The target was GDP-mannose mannosyl hydrolase from Nitrososphaerota: MFEERRAVAAASALVEREGAVLLVKRGRMPARGKWSLPGGAVRWEEPIRNAVVREVLEETGVLIEVGQVLDVVDVFYREGGQLLYHYVVVCFAGKYLRGDLKPGSDAEDARWVQTNDLRNYDITPTAWKVITRVLGIKQ

The starting binder was a 116-residue nanobody: EVQLVESGGGLVQAGGSLRLFCAASGFLYRYDLLAWLRQAPGKRREWVALIIGPDLKQYADSVKDRFTISRDNAKNTVSLQMNSLKPEDTAIYFCARLTATSPFLWGQGTQVTVSS

Predicted structure:
């Protein structure tokens, strides 16, 4: 009997502080070693806005207040031609409230990256599109 | 609609312990962020401890290893166990809730005074 695969709901946040964007370096597949917006999967019975606060806090130590929806993106990950993951990610604006960076959970590293330095980081394509559109960075 | 009521404050000698309680009068989602903040005279309100869900906890460096935040979902309460209290811990302590679906909410506070 085939079990029907379903996309996984997720949330991420674009968090700005003092001209910098909060990025996390993924410590696990998919896209291990690449930088992206902090976020992760929504848990059963978890409102999506609560999920993004939890994930940002777990991954970075930063507490945010959730703002408007900035984008909804699909993240596809394939290996050997087979689709292994499909995430539907709601990207939120996140207002910094408090916290020093303490990378944790699935994140290998977390950094405040100045907007002029963003292109020095190997950022996932979907995160890059959201960041550049929202911040008005031409490329 | 939802109210947060702090209790358990009082006067305690340095080195002593105190347990604060925060009761919510309405429904709390399992993943609501619950927190304790404090404000000493003449100081800004500062974060002390927070808890999301069953096991995500974070503490201010100044209280780490001395304070423990806990949540009792059956009683709809959050507590703060404060050990090895110092005069610097003297403050009004506030329970707070932050949820993505509601504005930031906190109670009226409970006074903790630590005497030398």

The site spanned a target loop (R43 to P47), a helix (R49 to E58), and strand residues L63 to V66, L97 and R98. At the start, the nanobody's CDR2 lay against target R54, L57 and E58, its CDR1 reached the loop and target N50, and its framework residue W47 rested on target L63 and R98. CDR3 met target R49 through A100.

Residues are numbered sequentially along each chain, without an antibody numbering scheme. Everything said here about structure and binding comes from computational predictions, not measurements. Each design was built on, and compared with, the best one so far, called the reference.

## Design 1: L33M and L50W

The L33M/L50W variant's predicted affinity sank below that of the starting nanobody. L33 in CDR1 had rested on target L63, and L50 in CDR2 on target L57. The new complex could not be modelled reliably, so crowding by the bulky tryptophan is only a guess.

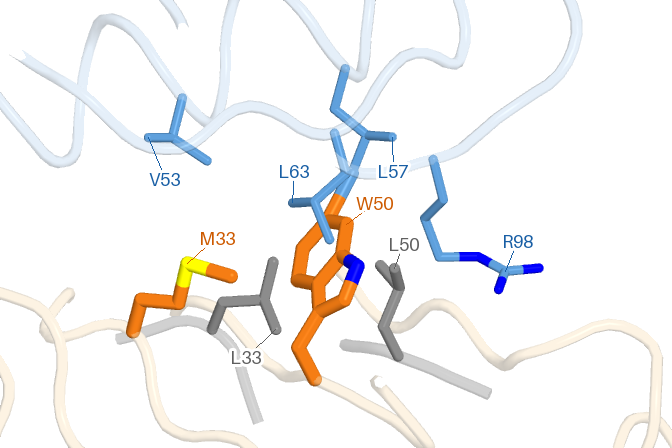
L33M and L50W near target V53, L57 and L63, with old side chains in gray, new ones in orange and target residues in blue. Here and below, any dashes link polar atoms that lie close in one sampled model; the text counts only contacts that most of the models share.

## Design 2: I52Y and P103Q

When I52Y and P103Q were introduced, predicted binding improved. In CDR2, I52 had leaned on target R54 and L57. Tyrosine lay against target N50 and R54 and hydrogen-bonded to E46, a plausible fit for a ring with a polar tip. Position 103 in CDR3 had no stable contact before or after, and binder D32 lost its hydrogen bond to target N50. Both substitutions entered the reference, their separate shares unknown.

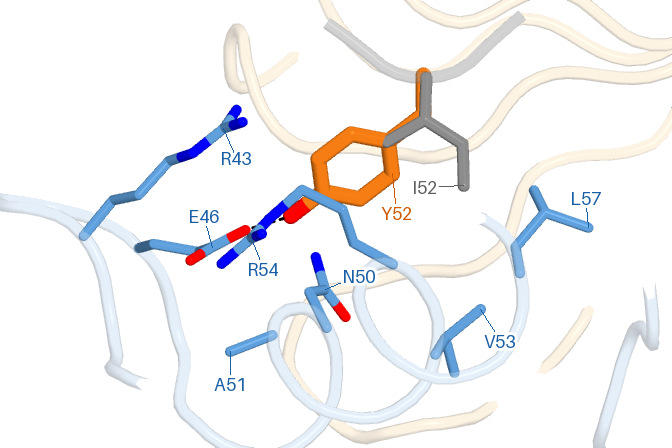
I52Y with target E46, N50, R54 and L57.

## Design 3: S102G

Modelled binding by the S102G variant surpassed that of the reference. Serine in CDR3 had only grazed target R49 and V66, whereas glycine formed a backbone-to-backbone hydrogen bond with V66. Binder Q103 now lay against target E65 and also bonded to the V66 backbone. Glycine's flexibility probably let the loop settle along the target strand, and S102G was kept.

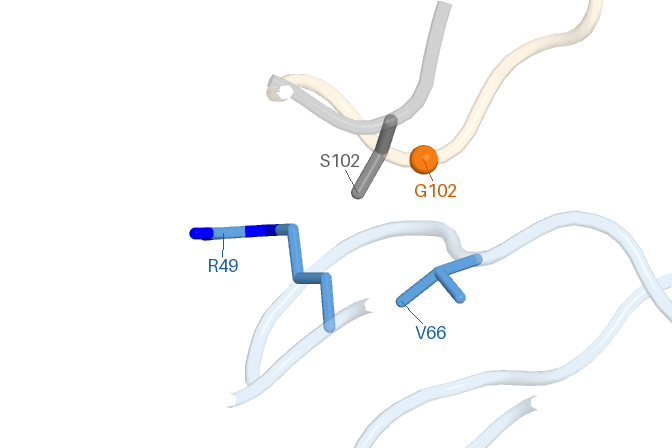
S102G beside target R49 and V66.

## Design 4: T101S

The T101S variant's predicted affinity stayed level with the reference. Either side chain only brushed target R49 and V66, so threonine's extra methyl group seemed to matter little. A salt bridge appeared between binder D61 and target K102 without evident benefit, and T101 stayed.

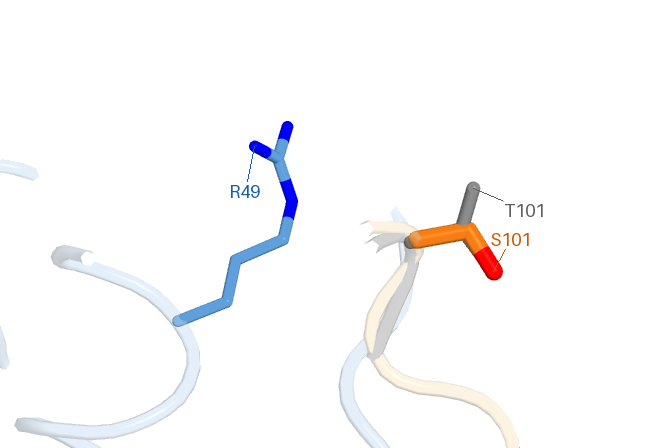
T101S near target R49.

## Design 5: Q103P

When Q103P restored the original proline, computed binding declined. Glutamine's contact with target E65 and its hydrogen bond to the V66 backbone vanished, and proline, which cannot donate a hydrogen bond, made no lasting contact in their place. This suggested that Q103 was useful in its own right, at least alongside G102, and it remained.

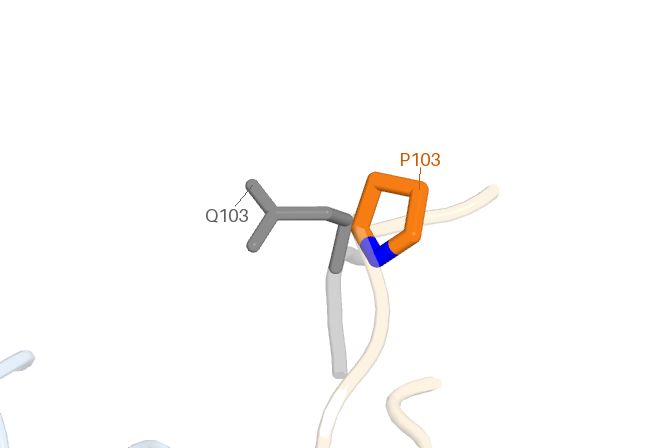
Q103P, with the old binder laid onto the new pose.

## Design 6: Q58D

Predicted binding by the Q58D variant resembled that of the reference. This CDR2 position traded contact with target L57 for a salt bridge to target R98. Pairing charges means shedding some of their water, and that cost, along with the lost packing, may have offset the gain. The reference was unchanged.

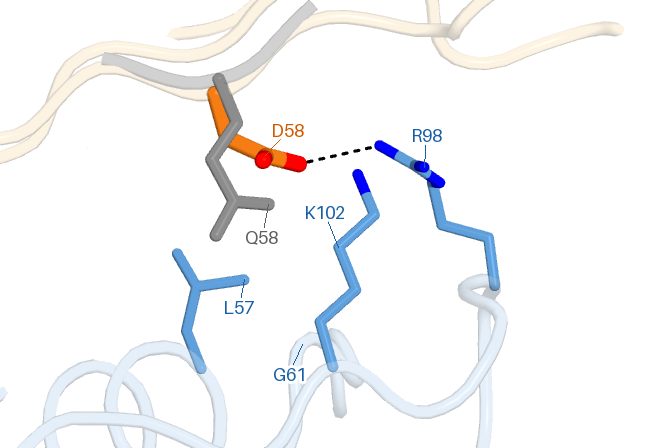
Q58D with target L57, R98 and K102.

## Design 7: Q58D and L98F

The Q58D/L98F variant's computed affinity rose above the reference. Binder D58 again paired with target R98. In CDR3, L98 had touched target N50 and V53, and the larger phenylalanine extended that coverage to R49 and V66, bridging helix and strand. Since Q58D alone had been neutral, the ring probably supplied the gain. Both substitutions were carried forward.

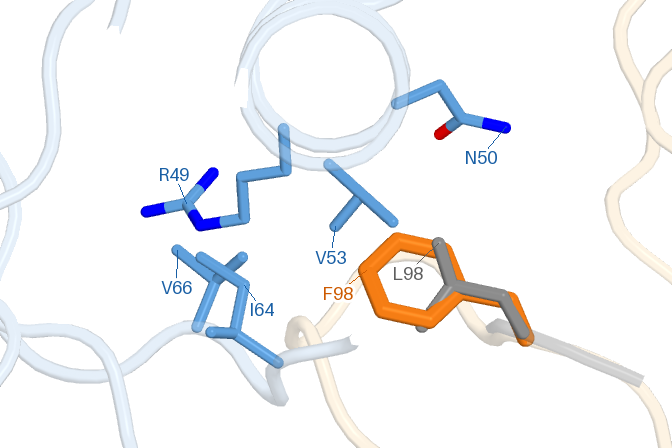
L98F among target R49, N50, V53 and V66.

## Design 8: F98H

With F98H in place, predicted binding weakened. Histidine stayed against target N50 and V53 and hydrogen-bonded to N50, but gave up R49 and V66. Binder G102 also lost its backbone bond to target V66. A smaller, more polar ring apparently filled this space less well, so F98 stayed.

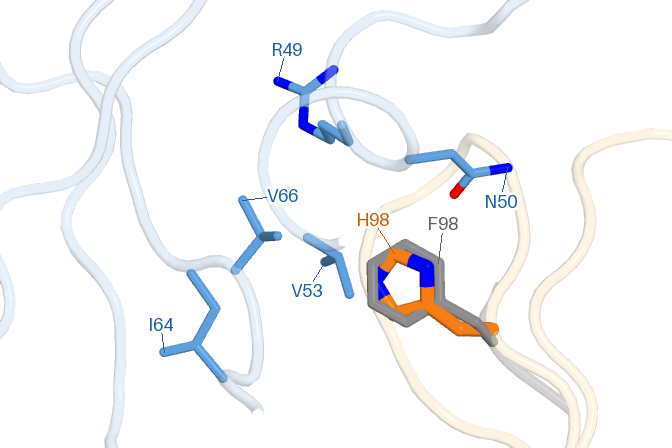
F98H among target R49, N50, V53 and V66.

## Design 9: D58N and Q103L

Modelled binding by the D58N/Q103L variant trailed far behind the reference. Asparagine reduced the salt bridge with target R98 to a hydrogen bond, while leucine lost glutamine's hold on target E65 and the V66 backbone. Earlier single substitutions made position 103 the likelier cause, though this pair could not establish that. Neither was kept.

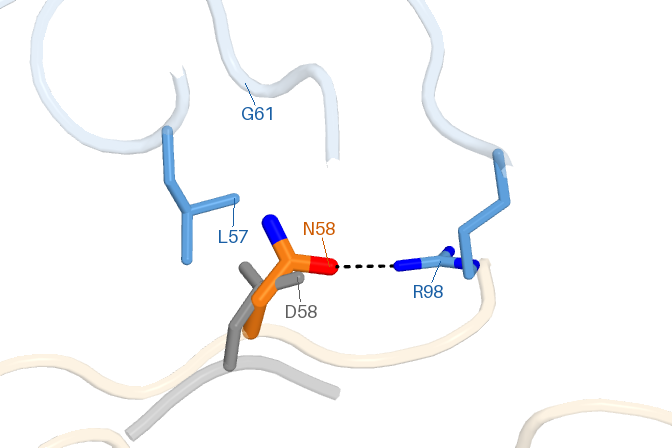
D58N with target L57, G61 and R98.

## Design 10: L33Q and T101R

The L33Q/T101R variant's predicted affinity fell far below the reference. Glutamine touched target V53 as leucine had, and arginine skimmed target R49 and V66 as threonine had. Binder F104 lost contact with target E65, but the contacts did not explain so large a drop. A polar group against valine, or a positive charge near target R49, might have been costly. The pair was dropped.

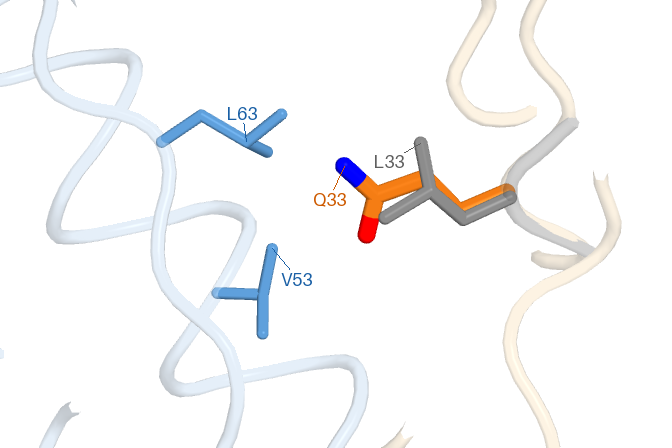
L33Q beside target V53 and L63.

## Design 11: Y29R and A100D

When Y29R and A100D were introduced, computed binding improved. Y29 in CDR1 had made no stable contact, and arginine only just reached target P47 and N50. In CDR3, aspartate grazed target R49 as alanine had. Attraction to that arginine may have helped, but the contacts offered no clear explanation. This design became the reference.

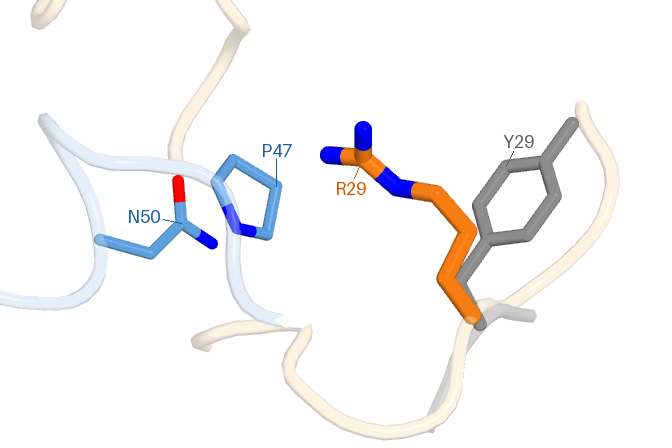
Y29R near target P47 and N50.

## Design 12: Y52T

Predicted binding by the Y52T variant trailed that of the reference. Tyrosine had hydrogen-bonded to target E46 and the N50 backbone while lying against N50 and R54. Threonine retained only a glancing contact with target R54. It also carries a hydroxyl, but was presumably too short to reach the same partners, and Y52 stayed.

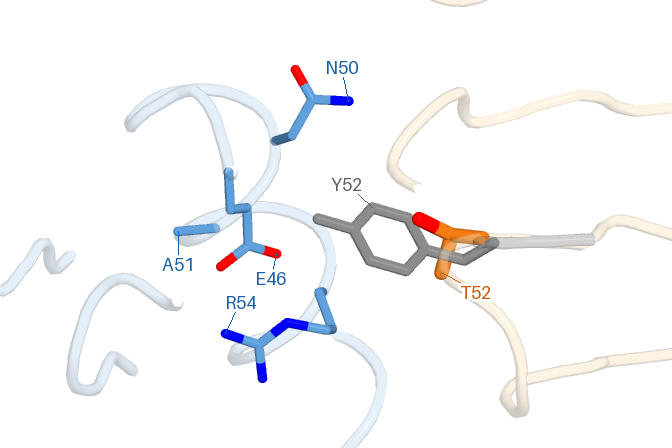
Y52T with target E46, N50 and R54.

## Design 13: F98L and G102R

The F98L/G102R variant's modelled affinity sank far below the reference. Leucine scarcely reached target V53, giving up phenylalanine's broad coverage. Arginine touched target V66 and bonded to its backbone, but glycine's backbone-to-backbone pairing was gone, as was binder Q103's grip on target E65 and V66. Either substitution could have contributed, and both were discarded.

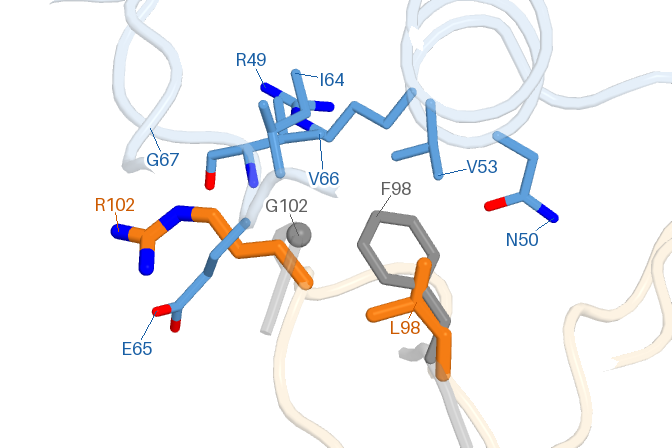
F98L and G102R with target R49, V53, E65 and V66.

## Design 14: L56D and G102P

When L56D and G102P were introduced, predicted binding declined sharply. No reliable model of the complex emerged, leaving only the old contacts as clues. Binder L56 had rested on target E58, which could repel an aspartate. Binder G102 had paired with the target V66 backbone, a role probably ill suited to rigid proline, which lacks an amide hydrogen. The reference stood.

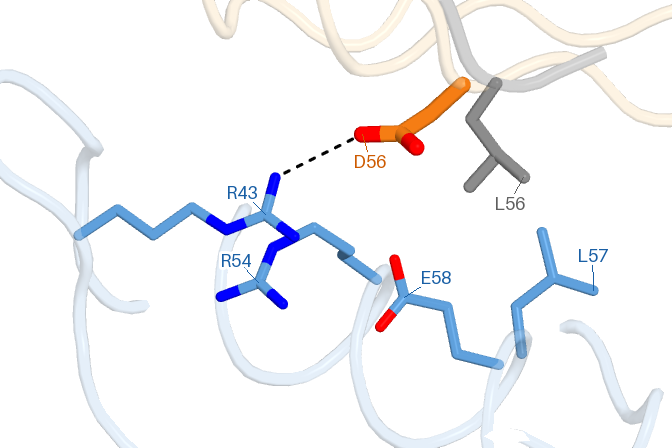
L56D near target R54, L57 and E58.

## Design 15: T101S

Computed binding by the T101S variant, now built on the newer reference, resembled that of its parent. Serine and threonine again made only fleeting contact with target R49 and V66, consistent with a position at the edge of the interface. T101 was retained.

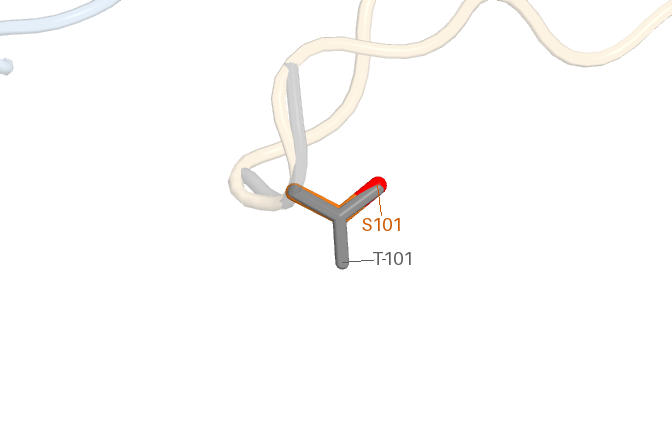
A close view of T101S in the binder.

## Design 16: D58E and F98T

The D58E/F98T variant's predicted affinity dropped below the reference. Glutamate preserved the salt bridge to target R98 and added contact with target L57. Threonine replaced phenylalanine's packing with a hydrogen bond to target N50, and binder F104 lost contact with target L63. Losing the ring was the likelier cause, though it was not isolated here. Neither substitution was adopted.

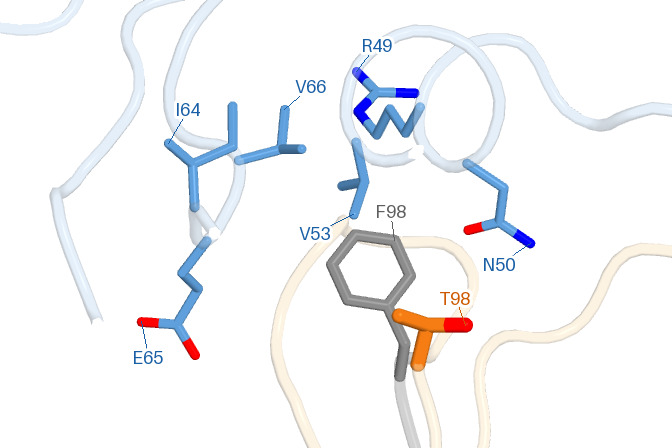
F98T among target R49, N50, V53 and V66.

## The final design and what the target favored

Design 11 was the best overall, with predicted binding far better than the start. It carried Y29R, I52Y, Q58D, L98F, A100D, S102G and P103Q: EVQLVESGGGLVQAGGSLRLFCAASGFLRRYDLLAWLRQAPGKRREWVALIYGPDLKDYADSVKDRFTISRDNAKNTVSLQMNSLKPEDTAIYFCARFTDTGQFLWGQGTQVTVSS

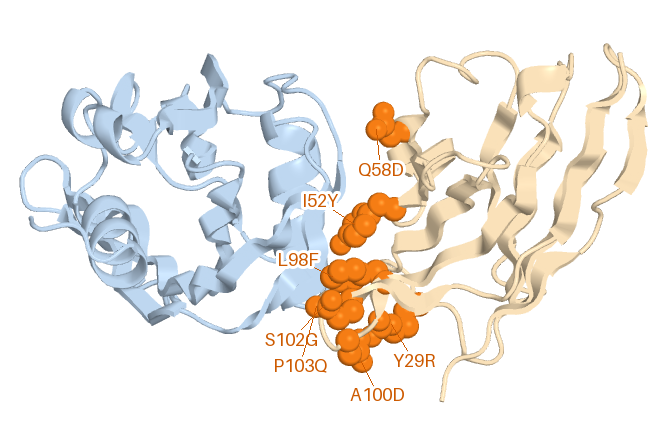
The final complex, with the target in pale blue, the binder in pale orange and side chains that differ from the start as orange spheres.

The predictions favored large aromatic side chains against the target helix. At binder position 52, tyrosine combined packing with hydrogen bonds to target E46 and N50. At binder position 98, nonpolar phenylalanine spanned target R49, N50, V53 and V66. Along the target strand, they favored glycine at binder position 102 and glutamine at 103, both bonded to the V66 backbone, with binder F104 adding packing and a backbone hydrogen bond to target E65.

Around this core, binder Y31 covered the target loop, while binder W47 and L50 met the hydrophobic patch of target L57, L63 and L97. An acid at binder position 58 paired with target R98 but brought no predicted gain alone, and binder R29 and D100 were favored as a pair for unclear reasons.

The predictions argued against smaller or more polar replacements for the binder's Y52 and F98, and against proline at 103. Paired substitutions also cast suspicion on arginine or proline at 102, leucine at 103, arginine at 101, aspartate at 56, and replacing the leucines at 33 and 50. On this surface, broad aromatic packing and close backbone pairing were favored over simply adding another polar contact.